The binder covers a mixed surface on a bacterial HicB-like antitoxin domain: a patch of strands, the neighbouring loops, and a helix bearing acidic side chains. It is a nanobody, and it reaches this surface mainly through its CDR2 and CDR3 loops. All structures and binding outcomes here are computed, with each verdict resting on a predicted interface rather than a measurement.

The target sequence: MKFKAVIRKGEDFGYVAEVPSLPGCVSQGDSIRKAIANIKEAIGLYIEDMKPEEIKKAADSKTELYEIAV

The starting nanobody: QVQLVESGGGLVQAGGSLTLSCVASGRTSSLDAMGWFRQAPGKEREFVAAIILGSGFTNYADSVKGRFTISRDDAKNTVYLQMNSLKPEETAVYYCAAAKKVAVLNRPRYYDYWGQGTQVTVSS

This is the structural model for those sequences.
Amino acid sequence: MKFKAVIRKGEDFGYVAEVPSLPGCVSQGDSIRKAIANIKEAIGLYIEDMKPEEIKKAADSKTELYEIAV
Amino acid sequence: QVQLVESGGGLVQAGGSLTLSCVASGRTSSLDAMGWFRQAPGKEREFVAAIILGSGFTNYADSVKGRFTISRDDAKNTVYLQMNSLKPEETAVYYCAAAKKVAVLNRPRYYDYWGQGTQVTVSS
């Protein structure tokens, strides 16, 4: 089971990871690898309170990222 | 180990603005995130906004997006909640909360420390 995560550099320090299909599921770390490790743990905590069908919908998210020239 | 003290609550008319403050004291260097929750009489505590102290990342409940702004002053160990265009249904006790490790910003059980709350009353 896989979730899509977005990782961005923090304003002042480090990296923030979030899972768009799990509102409020967020982690941070001082490297991308640490942010990834922390978001895995945060996902595990988040889904403990969810029903199986809700978890599947969140993992099956159809969110996509596109580059848009302007 | 960490104490949180809210201030800035009060009575305001609908459409008005109010700024809440939360001062953290004690072992504040251990905190990853601070946030605001609110509880109206007879309702469960609900998420309002949170900020990750290291990165500045912010998260808001859908019902307050565009009207409320969370911010911080690291030198004072203080977070603020600027509330604009207030509605009567936003009458509640507002609680400051803090977490040692960020994981799930919008659920109260992941916050380790809580303030005593400050009353916000929005009149029609």
């Amino acid at each position: 089971m896989k979730f899509k995560a977005v990782i961005r550099k923090g304003e002042d320090f480090g990296y923030v990871a979030e899972v768009p299909s799990l509102p409020g599921c967020v982690s941070q770390g001082d490297s991308i690898r640490k942010a990834i490790a922390n978001i895995k743990e945060a996902i595990g905590l988040y889904i403990e309170d969810m029903k199986p069908e809700e978890i599947k919908k969140a993992a099956d998210s159809k969110t996509e990222l596109y580059e848009i020239a302007v | 180990q960490v104490q949180l003290v809210e201030s800035g609550g009060g009575l305001v008319q609908a459409g008005g603005s109010l700024t809440l403050s939360c001062v953290a004291s004690g072992r504040t260097s251990s905190l990853d995130a601070m946030g605001w929750f609110r509880q109206a009489p007879g309702k469960e505590r609900e998420f309002v906004a949170a900020i990750i102290l290291g990165s500045g990342f912010t998260n808001y409940a859908d019902s307050v997006k565009g009207r409320f702004t969370i911010s911080r002053d690291d030198a004072k160990n203080t977070v603020y909640l600027q509330m604009n265009s207030l509605k009567p249904e936003e009458t509640a006790v507002y609680y400051c909360a803090a977490a040692k490790k960020v994981a799930v910003l919008n659920r109260p059980r992941y916050y380790d420390y809580w303030g005593q709350g400050t009353q916000v009353t929005v009149s029609s």

Numbering runs sequentially along each chain, not by an antibody scheme. Each mutant is made from the incumbent, the best design so far, and compared with it. Replacements are always in the binder.

## Position 107

True or false: with R107F, the binder is predicted to bind less well than the incumbent? True. In CDR3, R107 lies against the target's Y46, hydrogen-bonds to its backbone and forms a salt bridge with target D49. Phenylalanine touches both residues but supplies neither polar interaction, which probably explains the loss.

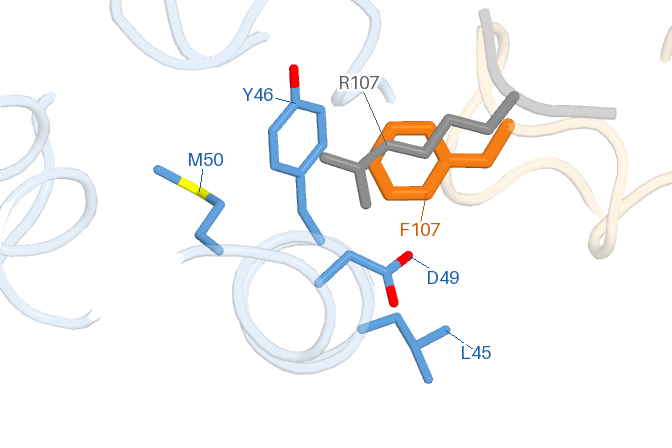
R107F beside target L45, Y46 and D49, with the old side chain gray, the new one orange and the target's residues blue. In every panel, a dashed line is a polar contact in that particular model; the text goes by what most predictions agree on, which may be fewer bonds.

## Position 104

What does V104A do to predicted affinity? It falls. Both valine and alanine at this CDR3 position rest on the target's Y46, but alanine has less nonpolar surface and presumably covers the ring less well.

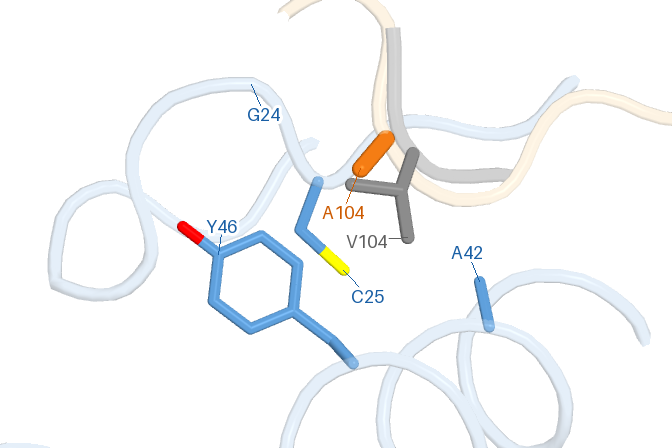
V104A with target G24, C25, A42 and Y46.

## Position 59

Does the N59Y mutant hold the target more tightly in the model? Seemingly yes. The CDR2 asparagine only grazes target G24, whereas tyrosine lies against target P23 and G24 and hydrogen-bonds to the G24 backbone. Its longer reach seems to help, and N59Y is carried forward.

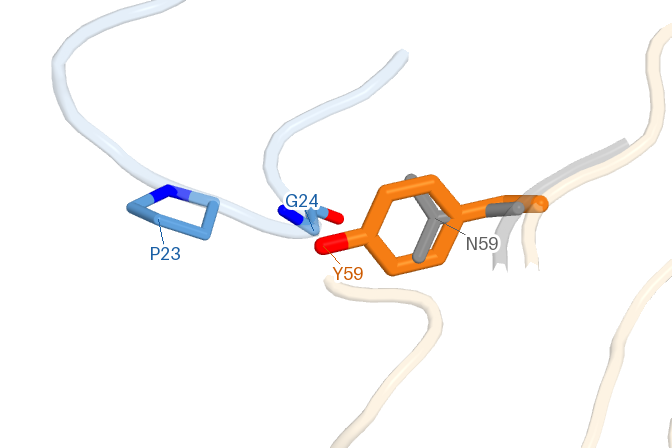
N59Y with target P23 and G24.

## Position 57

Is it true that F57N weakens predicted binding? No, it stays about the same. In CDR2, F57 spreads over the target's R8, V16, E18 and V26. Asparagine retains only V16 but adds a hydrogen bond to the target's E11 backbone. Binder D32 and S55 also gain hydrogen bonds while I52 and Y59 lose contacts, so the changes may cancel. The incumbent keeps F57.

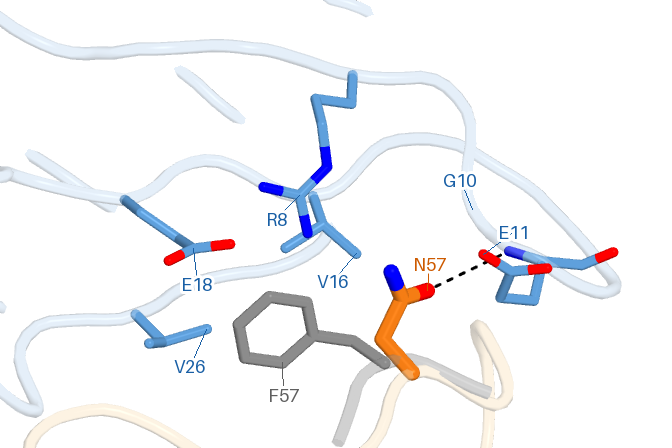
F57N with target R8, E11, V16, E18 and V26.

## Position 32

How does predicted affinity respond to D32S? It drops. In the incumbent, this CDR1 aspartate only brushes the target's Q28, and serine does the same, so the contacts leave the loss unexplained.

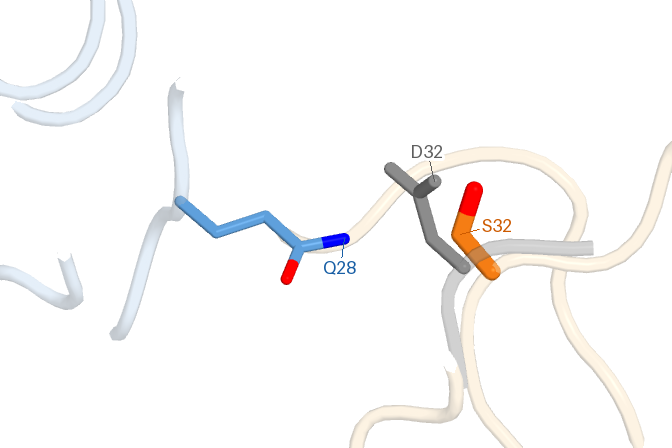
D32S with target Q28.

## Glutamate at 32

Is D32E expected to grip more tightly? Seemingly not; the grip stays similar. Glutamate also just skims target Q28. Taken with serine, this hints that the negative charge matters more than the exact length. D32 stays.

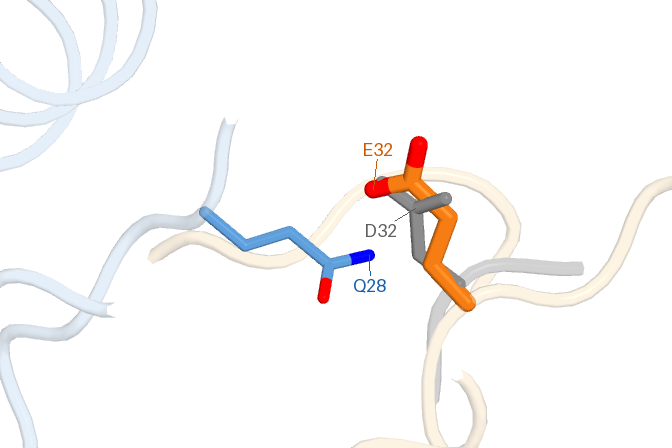
D32E with target Q28.

## Positions 103 and 104

True or false: A103K with V104D lowers predicted affinity? True. Lysine preserves the backbone hydrogen bond from CDR3 to target V26, but leans on target L45 instead of A42. Aspartate takes valine's place against target Y46, and binder Y110 loses its hydrogen bond to the L45 backbone. Charges probably suit this nonpolar patch poorly, though neither replacement can be blamed alone.

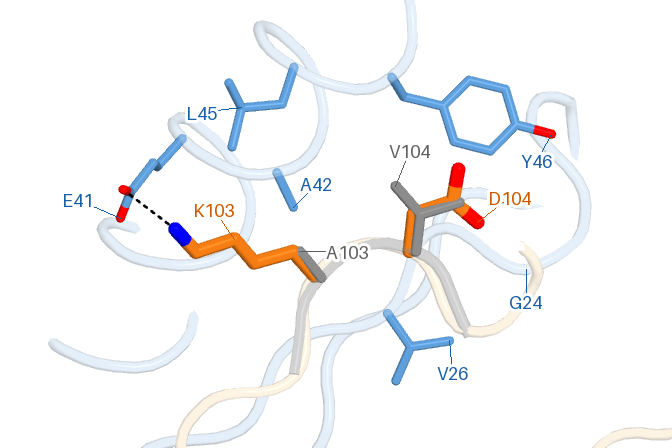
A103K and V104D with target V26, A42, L45 and Y46.

## Positions 107 and 109

What happens to predicted affinity with R107H and R109G together? It declines. Both CDR3 arginines form salt bridges with the target's D49, and R107 also engages target Y46. Neither histidine nor glycine keeps a lasting contact. Losing positive charge opposite an acidic helix is a likely cause, though each position's share is unknown.

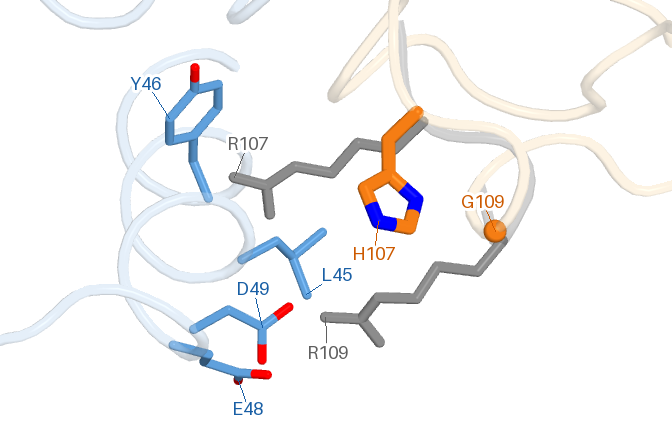
R107H and R109G with target Y46, E48 and D49.

## Position 106

Does N106R tighten the modelled hold? Apparently not; it is much the same. The CDR3 asparagine hydrogen-bonds to the backbone of target P23, while arginine lies along target P23 and G24 instead. The trade looks even, and N106 stays.

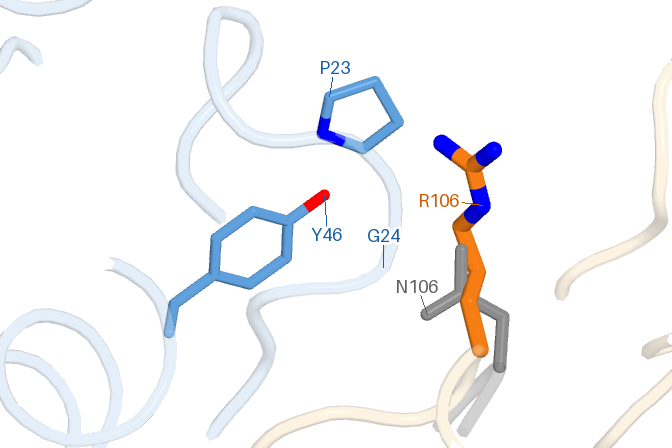
N106R with target P23, G24 and Y46.

## Position 56

Is it true that G56S costs predicted affinity? No, the mutant does about as well as the incumbent. Glycine in CDR2 scarcely reaches the target's E11, and serine settles against it without adding a hydrogen bond. That small contact seems to count for little, and G56 remains.

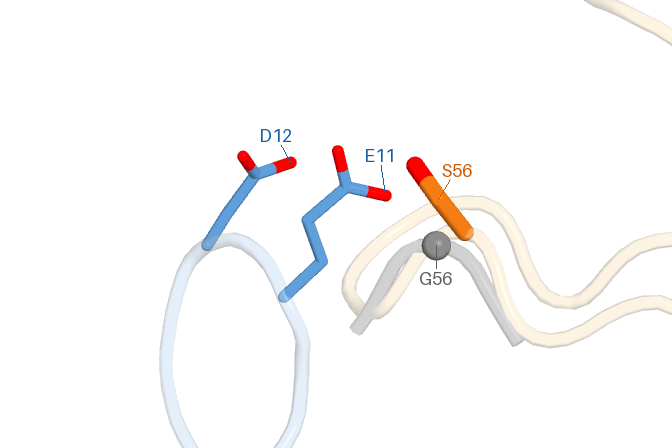
G56S with target E11 and D12.

## Positions 55 and 105

How does predicted affinity change with S55Q and L105Y? It rises sharply. In CDR2, S55 makes a backbone hydrogen bond with target E11. Glutamine gives that up, stretches across target G10, G14, Y15 and V16, and hydrogen-bonds to target Q28. In CDR3, tyrosine keeps leucine's backbone bond to target G24 and its contact with V26, and now covers G24 too.

Glycines leave backbone exposed, so larger binder side chains may fit closely there. Nearby, binder D32 engages target Q28 more firmly, and binder F57 shifts toward target G10. The credit belongs to the pair, and both replacements are carried forward.

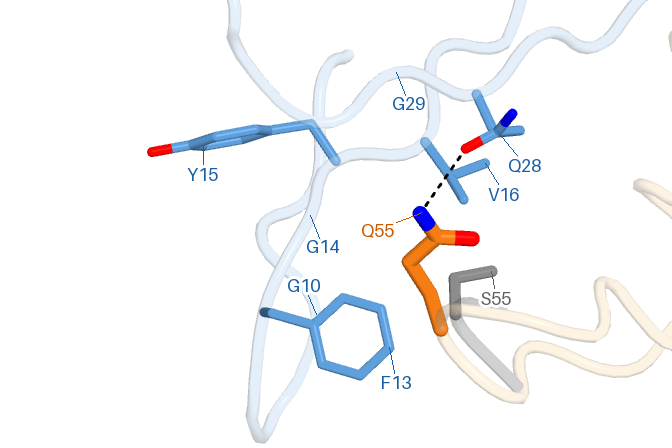
S55Q with target G10, G14, Y15, V16 and Q28.

## Lysine at 59

Is the Y59K mutant predicted to hold on more tightly? Seemingly not; its grip loosens greatly. In this incumbent, Y59 has moved to the target's E18, resting on it and forming a hydrogen bond. Lysine makes a salt bridge with E18, but also brings positive charge close to target R8. Repulsion and the missing ring plausibly outweigh the new bridge.

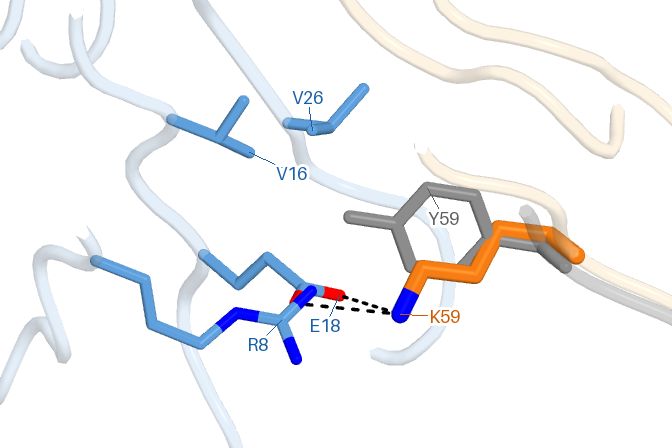
Y59K with target R8, V16, E18 and V26.

## Tyrosine at 106

True or false: N106Y is predicted to bind less well? True. Tyrosine keeps the hydrogen bond to the target's P23 backbone, adds packing on target P23, G24 and Y46, and hydrogen-bonds to Y46. However, binder R107 stops packing against Y46. Since the long arginine is tolerated at 106, the trouble may be competition for Y46 rather than size alone.

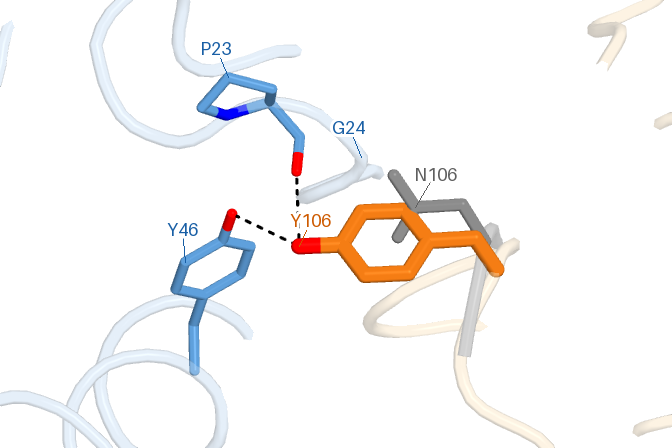
N106Y with target P23, G24 and Y46.

## Position 54

What does G54A do to predicted affinity? It rises. Glycine and alanine alike make only glancing contact with the target's F13, so the contacts do not explain the gain. Alanine may steady CDR2 by restricting its backbone. G54A joins the incumbent.

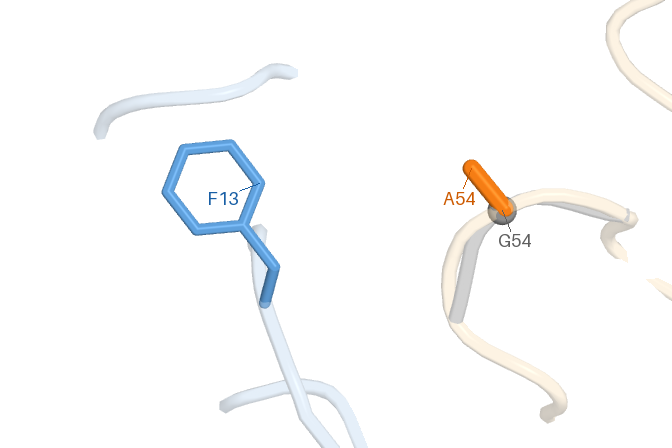
G54A with target F13.

## Positions 55 and 104

Do Q55N and V104A together strengthen the modelled grip? Seemingly not; it becomes far weaker. Asparagine, one carbon shorter than glutamine, loses the hydrogen bond to target Q28 and only skirts the target's G10, Y15 and V16. Alanine still touches target Y46. V104A alone causes a smaller predicted loss in the starting design, which suggests, without isolating it, that the shorter reach at 55 also hurts.

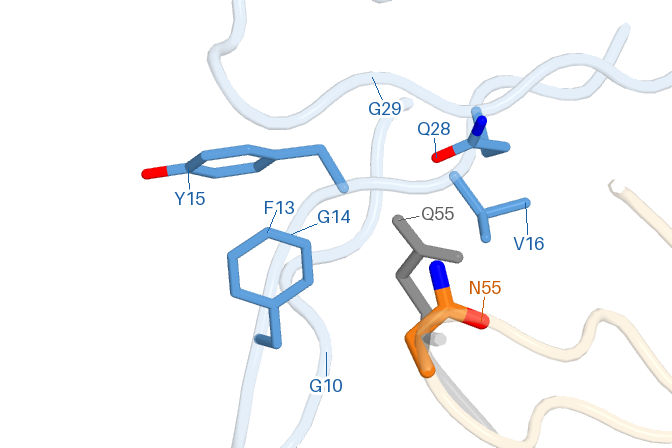
Q55N with target G10, Y15, V16 and Q28.

## Positions 99 and 105

Is it true that A99S with Y105L weakens predicted binding? Yes. In CDR3, neither alanine nor serine at 99 stays in touch with the target. Leucine at 105 keeps the backbone bond to target G24 and the contact with V26, but no longer covers G24, and binder Y59 loses its hydrogen bond to target E18. This is consistent with a useful ring at 105, though A99S could act indirectly.

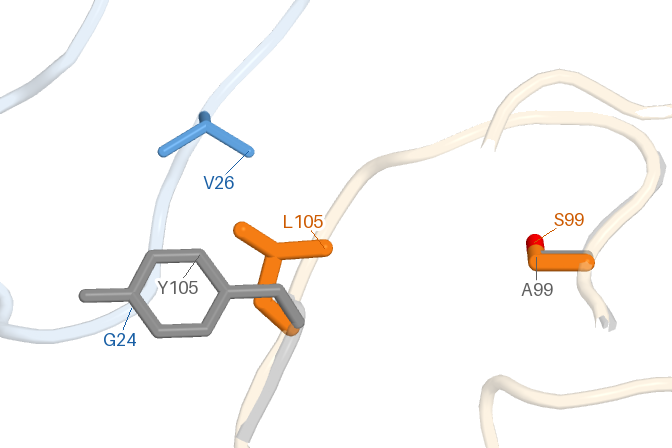
Y105L and A99S with target G24 and V26.

## The resulting design

The best design overall carries G54A, S55Q, N59Y and L105Y. It is predicted to bind far better than the starting nanobody, and its interface is modelled with confidence.

Its sequence: QVQLVESGGGLVQAGGSLTLSCVASGRTSSLDAMGWFRQAPGKEREFVAAIILAQGFTYYADSVKGRFTISRDDAKNTVYLQMNSLKPEETAVYYCAAAKKVAVYNRPRYYDYWGQGTQVTVSS

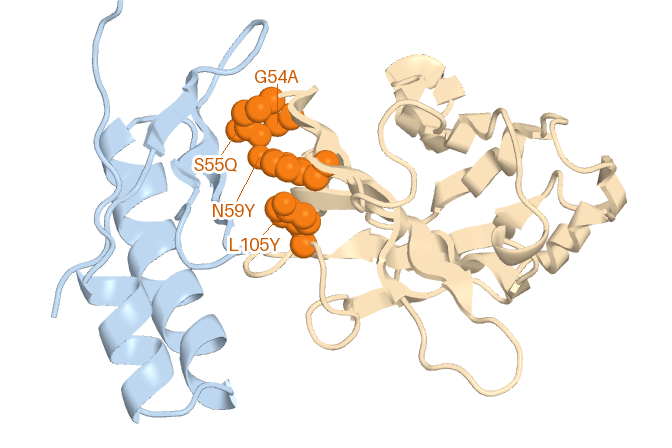
The final complex, with the target pale blue, the binder pale orange and the side chains that differ from the start as orange spheres.

## What this target wants

On the strands and loops, the predictions favor side chains with reach: glutamine at binder position 55, spanning target G10 to Q28, and tyrosine at 105 over target G24 and V26, a benefit seen as a pair. They also favor tyrosine at 59, alanine at 54 and an acidic residue at 32. Binder positions 103 and 105 anchor CDR3 through backbone hydrogen bonds, while 56, 57 and 106 tolerate some change.

On the helix, the predictions favor small, nonpolar A103, valine at 104 against target Y46, and arginines at 107 and 109 facing target D49 and E48. Binder K101 and Y110, never varied here, engage target E41 and L45.

They argue against removing those arginines, shortening 55 or 104, charging 103 and 104 together, placing lysine at 59 near target R8, or crowding target Y46 with a tyrosine at 106.